The target is a methyltransferase family protein.

Target sequence: MKTSTQAIAALVDACEPDSIVAVGEQAQAIAQRWRDTHGQCQLTCLDAADTEQGLSLPRTQDLALVTDSLEHLSHPAGQTLIGQLRNYGTRQIGVLVTDGAGWSLTDFIGLGFRRQARIEEEGHNQTLYTYNISNYNHKRDWNNPRFWANPEMWGKAWW

Starting minibinder sequence: QSEEELLEKYGLDLYYMYRDYKIQQGVPENEIDNQSPEFLRGLKKFLAYMRRRDEEERRRQQHQ

Co-folded model of the target and the binder:
């Protein structure tokens, strides 16, 4: 059984980041352990309250980790935080959120995220959502008239 | 397939389709609201369409 720490650590290992912004206590702990063996990695640590005034990061980040934060922010503030991370051009983002904290799979789809893992830890269920900037593609194999419900409206209407 | 399974399979693709649509309409990238009622209505319609297509393909396979 994979823990939330193991799932996030795997994301860090796969990313091999040279810069991390870590929001929340668990994110910070995982990021600090990465730095222990990768001393060149630049680490910015924030808590949820730090993000409410707006992000001011020194550079584009390779990885952003958000834990222990969306549970303590209003939904609009959480949306703003994630949107700002995306607007900085962050390469990958991992968000861990407690199930039932007011965030759904649909919410994260609308932010460009996928569900990476469900974490079931004795009485504490969480979900890890991930974003990868390289998944963005202006031209998709399915985005053509053959795949549309109304192909005659392609490029003229949304549905 | 459950709605959740369809969201996992197609949801991210629809997110990027919506962004492409809004960009074509001249909306700046930083002003696209992907959680708008417009996006959510389109998500529902797209998933229903994909469900129908998957069911039609399954029926064709059964008749071959």

All structures and changes in binding described here come from computational prediction, not from laboratory measurement.

## Mutant 1: Asp20 to Glu

Asp20, in the binder's first helix, lies against the target's His138 and forms a hydrogen bond with it. With Glu in its place, the design is predicted to bind worse than the starting sequence, which remains the baseline. The mutant cannot be placed reliably on the target. Since the charge is unchanged, the extra length of the side chain may be what fits poorly.

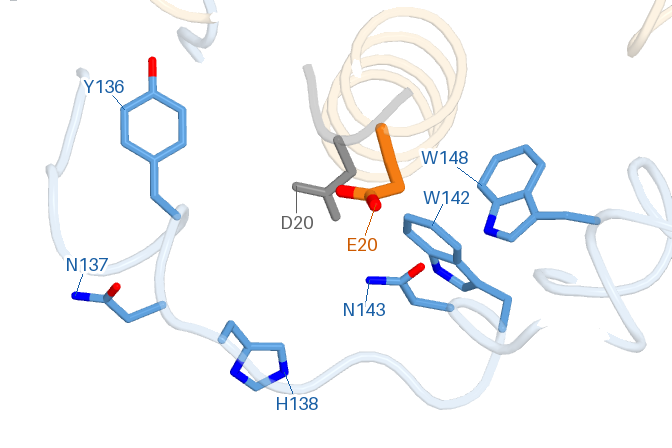
Asp20 to Glu near the target's Tyr136, His138 and Trp142, with the old side chain in gray, the new one in orange and target residues in blue. Here and below, any dashes link polar atoms that lie close in one sampled model; a bond that most other predictions lack is treated as absent in the text.

## Mutant 2: Tyr15 to His

In the same helix, Tyr15 hydrogen-bonds to the target's Arg86 and rests on Gly110, Leu111 and Gly112. Changing it to His weakens predicted binding, and the baseline keeps Tyr. No dependable arrangement of the complex emerges, but in this sequence the shorter ring may be unable to replace the contacts of tyrosine.

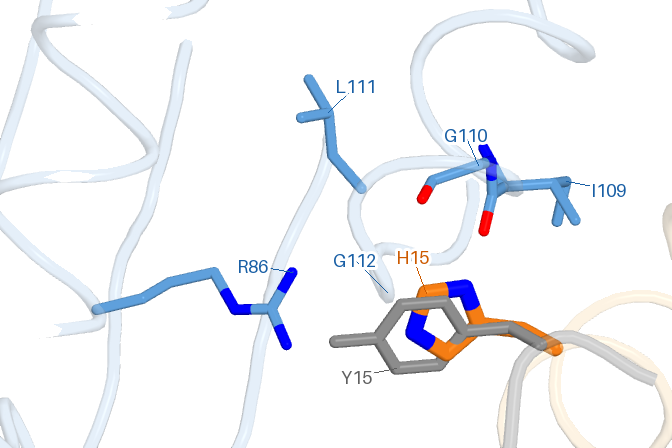
Tyr15 to His, with target residues Arg86 and Ile109 through Gly112.

## Mutant 3: Leu14 to Phe

Leu14, a first-helix residue in contact with the target's Trp158, becomes Phe. This mutant is predicted to bind better and is adopted as the baseline. The binder shifts on the target, and Phe14 meets Trp159. Its Tyr15 now reaches the target's Ile109, its Tyr49 reaches Trp158, and its Asn34 hydrogen-bonds to the backbone of Gly110. An aromatic ring plausibly suits this tryptophan-rich target loop, although the benefit may owe as much to the repositioning.

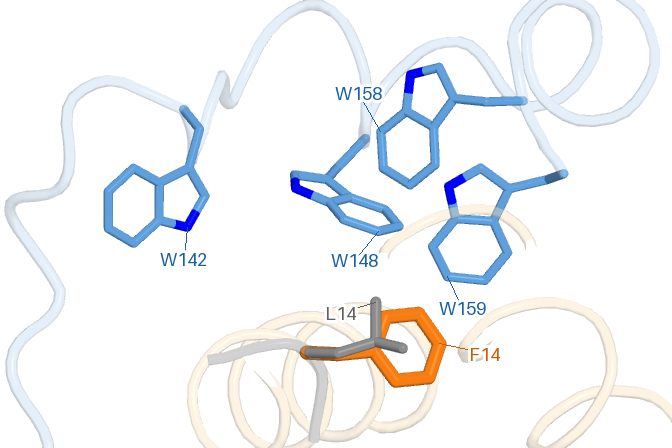
Leu14 to Phe among the target's Trp142, Trp148, Trp158 and Trp159.

## Mutant 4: Leu40 to Val

Leu40, in the binder's second helix, only grazes the target's Thr106. The Val mutant is predicted to bind worse and is set aside. Val40 has no consistent partner on the target, and the binder's Tyr49 loses contact with Trp158. Valine branches close to the backbone and favors helices less than leucine does, so it may unsettle the second helix.

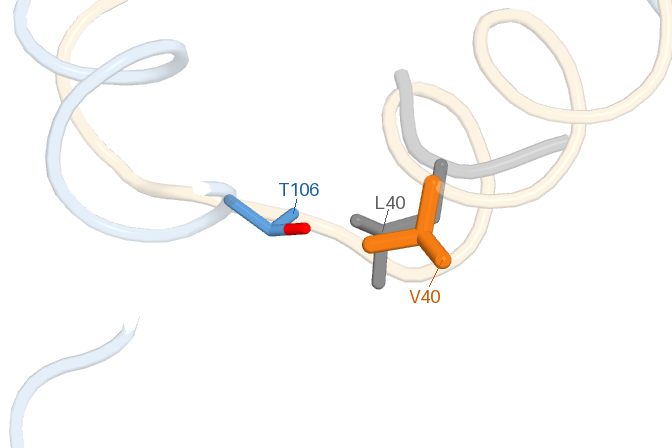
Leu40 to Val beside the target's Thr106.

## Mutant 5: Glu8 to Ile and Phe39 to His

Glu8 in the first helix forms a salt bridge with the target's Arg115, while Phe39 in the second covers the target's Gly110. When they become Ile and His respectively, predicted binding is far worse, and neither mutation is kept. The binder's position is left uncertain. Removal of the charge pair or the smaller, more polar ring could be responsible, and the two effects cannot be separated.

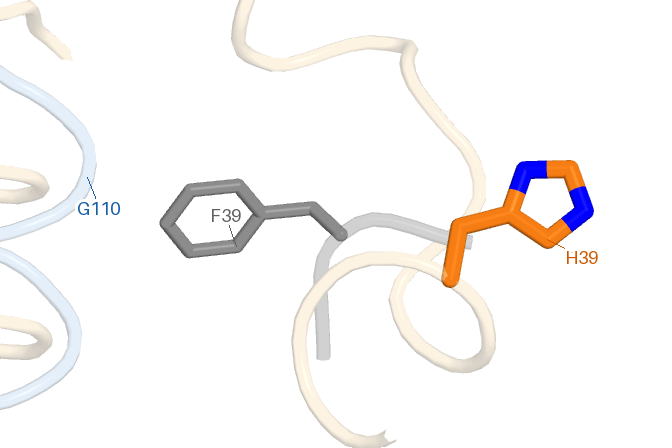
Phe39 to His near the target's Gly110, with the mutant superimposed on the baseline's pose.

## Mutant 6: Gly11 to Gln

Gln replaces Gly11, a first-helix residue that just brushes the target's Ile109. The resulting design is predicted to bind far worse, so Gly stays. There is no trustworthy model of the new contacts. One reading is that the helix passes too close to the target here to accommodate a long side chain.

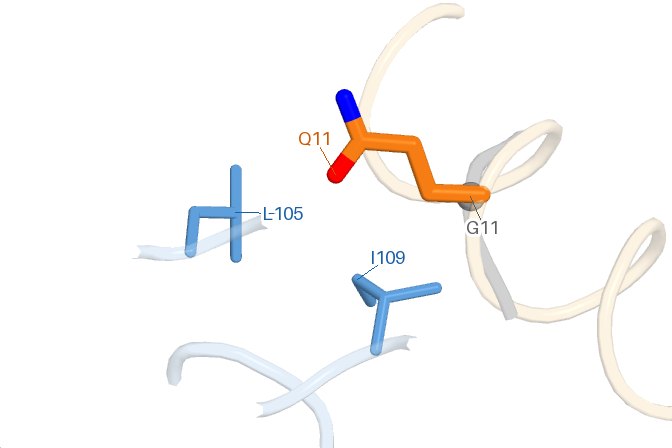
Gly11 to Gln, with the target's Leu105 and Ile109.

## Mutant 7: Lys45 to Tyr

Lys45 in the second helix lies against the target's Trp158 and Trp159. Mutation to Tyr leaves predicted binding essentially unchanged, and the baseline stands. Tyr45 contacts the target's Phe147 and Ala157 instead, while the binder's Tyr18 gains Trp154 and its Tyr49 loses Trp158. These gains and losses appear to cancel.

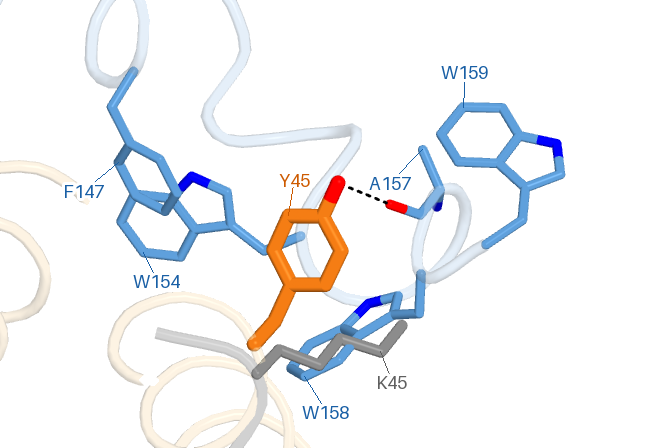
Lys45 to Tyr near target residues Phe147, Ala157, Trp158 and Trp159.

## Mutant 8: Gly42 to Lys

Gly42, a second-helix residue in marginal contact with the target's Trp159, is changed to Lys. The mutant is predicted to bind about as well as the baseline and is not carried forward. Lys42 leans on the target's Trp158, but the salt bridge from the binder's Glu4 to Arg118 disappears. There seems to be room for a long side chain here, without a net benefit.

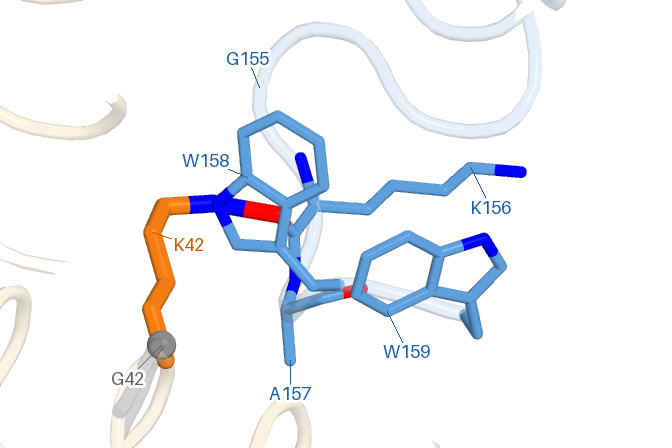
Gly42 to Lys alongside the target segment from Gly155 through Trp159.

## Mutant 9: Leu12 to Met and Tyr16 to Asp

One turn apart in the first helix, Leu12 sits on the target's Gly112, Phe113 and Arg114, and Tyr16 on its Asn135 and Tyr136. With Met12 and Asp16, the design is predicted to bind far worse and is discarded. No well-defined complex is obtained. Trading a broad ring for a short, charged group may remove useful packing, but the more flexible methionine could also contribute.

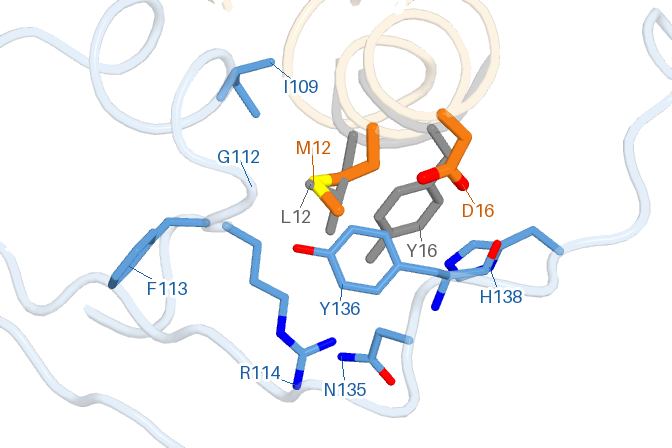
Leu12 to Met and Tyr16 to Asp, with the target's Gly112, Phe113, Arg114, Asn135 and Tyr136.

## Mutant 10: Tyr15 to His

Tyr15 to His is now made in the baseline containing Phe14, where the tyrosine hydrogen-bonds to the target's Arg86 and spans Ile109 through Gly112. Here the mutant is predicted to bind better, and it becomes the baseline. His15 forms hydrogen bonds with the target's Tyr136 and the backbone of Ile109 and Gly110. The binder's Leu12, Arg19 and Glu38 gain contacts with Ile109, Tyr136 and Trp159 respectively, while its Leu7 leaves Ile109 and its Asp13 loses a salt bridge to Arg140.

Only Phe14 distinguishes this design from mutant 2. The shift that accompanies Phe14 may therefore be what brings the compact, polar histidine ring within reach of its partners.

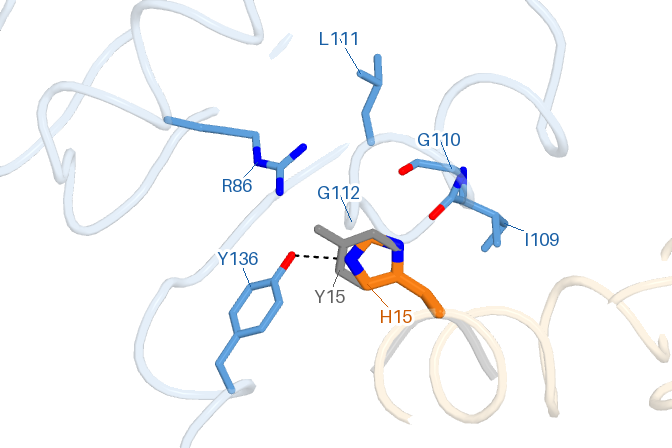
Tyr15 to His, with the target's Arg86, Ile109, Gly110 and Tyr136.

## Mutant 11: Tyr21 to Lys and Asp54 to Glu

Tyr21 in the first helix touches the target's Trp154 and Trp159, whereas Asp54 in the second has no persistent target contact. Changing them to Lys and Glu improves predicted binding, and both mutations enter the baseline. Lys21 retains the contact with Trp159, Glu54 stays clear of the target, and the binder's Leu7 picks up Thr106 and Ile109. Lys21 is the likelier contributor, since a long cationic side chain can pair well with a tryptophan ring, but this mutant alone cannot establish that.

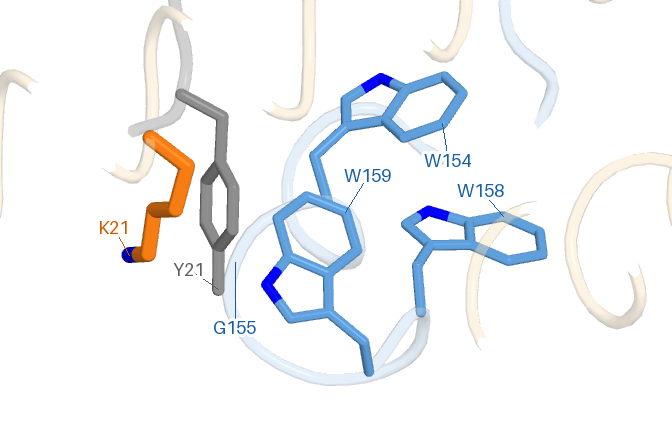
Tyr21 to Lys near the target's Trp154, Trp158 and Trp159.

## Mutant 12: Leu12 to Ala and Phe39 to Leu

The binder's Leu12 now contacts the target's Ile109 as well as Gly112 through Arg114, and its Phe39 still rests on Gly110. Reducing them to Ala and Leu gives a design predicted to bind far worse, and the baseline is retained. The mutant has no reliable placement. Both mutations remove nonpolar bulk next to target glycines, which could leave gaps, though the share of each is unknown.

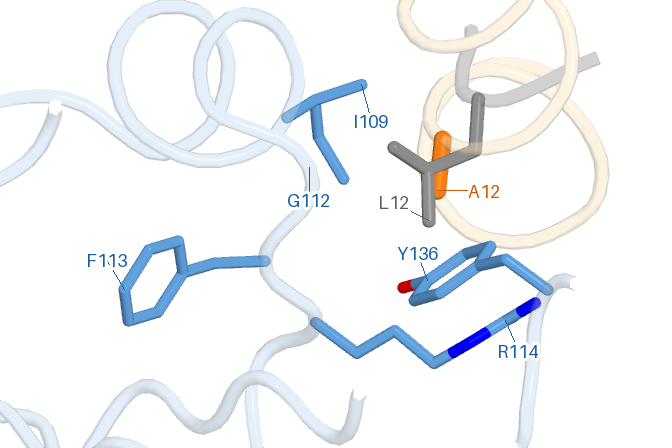
Leu12 to Ala, with target residues Ile109, Gly112, Phe113 and Arg114.

## Mutant 13: Leu7 to Ile and His15 to Tyr

In the first helix, Leu7 contacts the target's Leu105, Thr106 and Ile109, and His15 hydrogen-bonds to the target's Ile109, Gly110 and Tyr136. Predicted binding is far worse with Ile7 and Tyr15, so neither is adopted. Ile7 keeps only Leu105, and Tyr15 exchanges the histidine's hydrogen bonds for a bond to the target's Arg86. The binder's Leu12 also loses Ile109 and Phe113, and new contacts from its Met17 and Asp20 apparently fail to compensate. This agrees with the preference for His15 in mutant 10, but Ile7 may add to the loss.

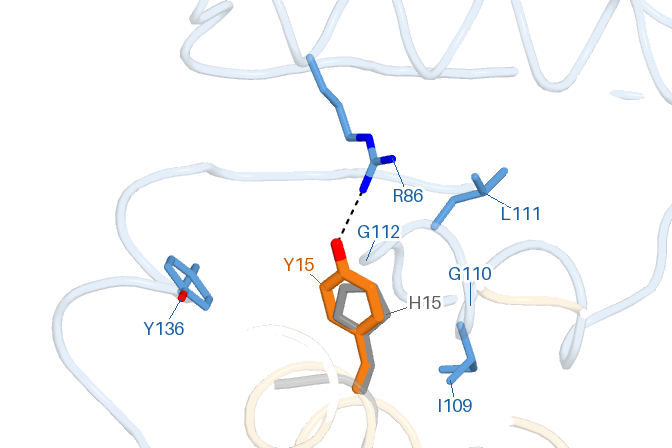
His15 to Tyr among the target's Arg86, Ile109, Gly110 and Tyr136.

## Mutant 14: Asp13 to Phe

Asp13, which lies in the first helix against the target's Trp142, becomes Phe. The mutant is predicted to bind far worse and is dropped. Phe13 touches both Trp142 and Trp148, and the binder's Phe14 gains Trp158. However, its Glu4 loses the salt bridge to Arg118, His15 its contact with Leu111, and Glu38 its hydrogen bond to Trp159. Accommodating the ring may pull the rest of the interface out of alignment.

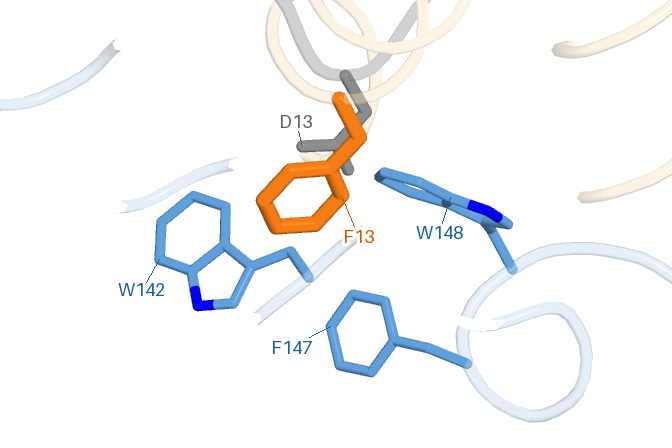
Asp13 to Phe beside the target's Trp142, Phe147 and Trp148.

## Mutant 15: Leu12 to Arg

The binder's Leu12, seated on the target's Ile109, Gly112, Phe113 and Arg114, is mutated on its own to Arg. Predicted binding falls sharply, and Leu is kept. The complex is too uncertain to show new contacts. A long, positively charged side chain probably suits this largely nonpolar patch poorly, especially next to Arg114.

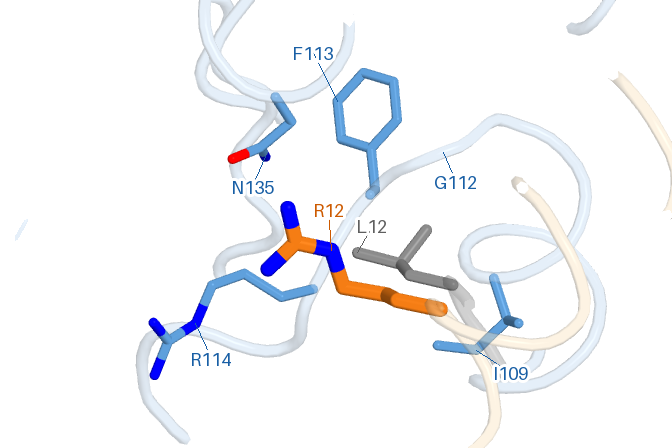
Leu12 to Arg, with the target's Ile109, Gly112, Phe113 and Arg114.

## Mutant 16: Lys21 to Tyr

The binder's Lys21, in contact with the target's Trp159, returns to Tyr while Glu54 stays in place. This design is predicted to bind worse, and the baseline keeps Lys. Tyr21 still touches Trp159, but the binder's Tyr18 loses contact with that tryptophan and Glu38 loses its hydrogen bond to it. Its Glu4 also ceases to pack against the target's Arg115. The reversal isolates a benefit from Lys21, perhaps because lysine leaves its neighbors more room around Trp159.

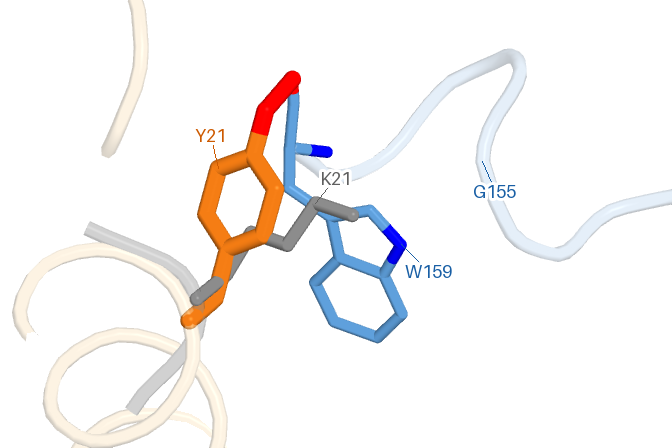
Lys21 to Tyr near the target's Gly155 and Trp159.

## The resulting design

The best design is mutant 11, which combines Leu14 to Phe, Tyr15 to His, Tyr21 to Lys and Asp54 to Glu. It is predicted to bind far better than the starting minibinder, and its interface is modelled with confidence.

Final sequence: QSEEELLEKYGLDFHYMYRDKKIQQGVPENEIDNQSPEFLRGLKKFLAYMRRREEEERRRQQHQ

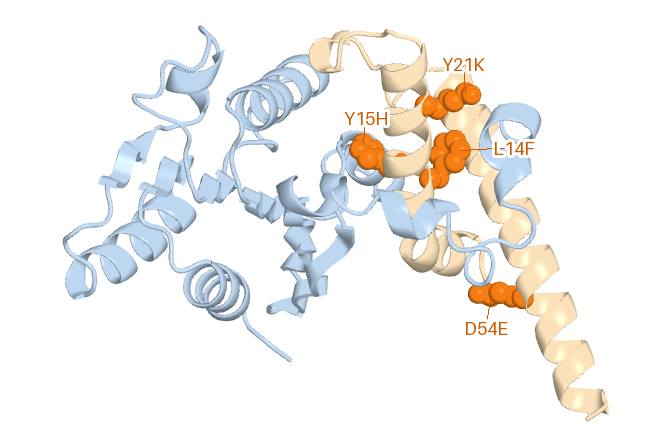
The final complex, with the target in pale blue, the binder in pale orange and side chains that differ from the start as orange spheres.

The predictions favor a binder whose first helix carries most of the interface. Against the target stretch from Leu105 through Arg114, they favor nonpolar leucines at binder positions 7 and 12, with Gly at 11. At the target's Trp159, they prefer aromatic Phe to Leu at 14 and flexible Lys to Tyr at 21. Once Phe14 is present, position 15 is better served by His, which hydrogen-bonds to the target's backbone and Tyr136.

The modelled interface also retains the binder's acidic Glu4 and Glu8 at the target's Arg115, aromatic Tyr16 at Asn135 and Tyr136, and Phe39 over Gly110, although none of these is tested alone. The predictions argue against Gln at binder position 11, Arg at 12, Phe at 13, Val at 40 and, at least in the starting design, Glu at 20. Extra contact with the target's tryptophan-rich region is not favored for its own sake: at binder positions 13, 42 and 45 it comes with losses elsewhere and no predicted gain.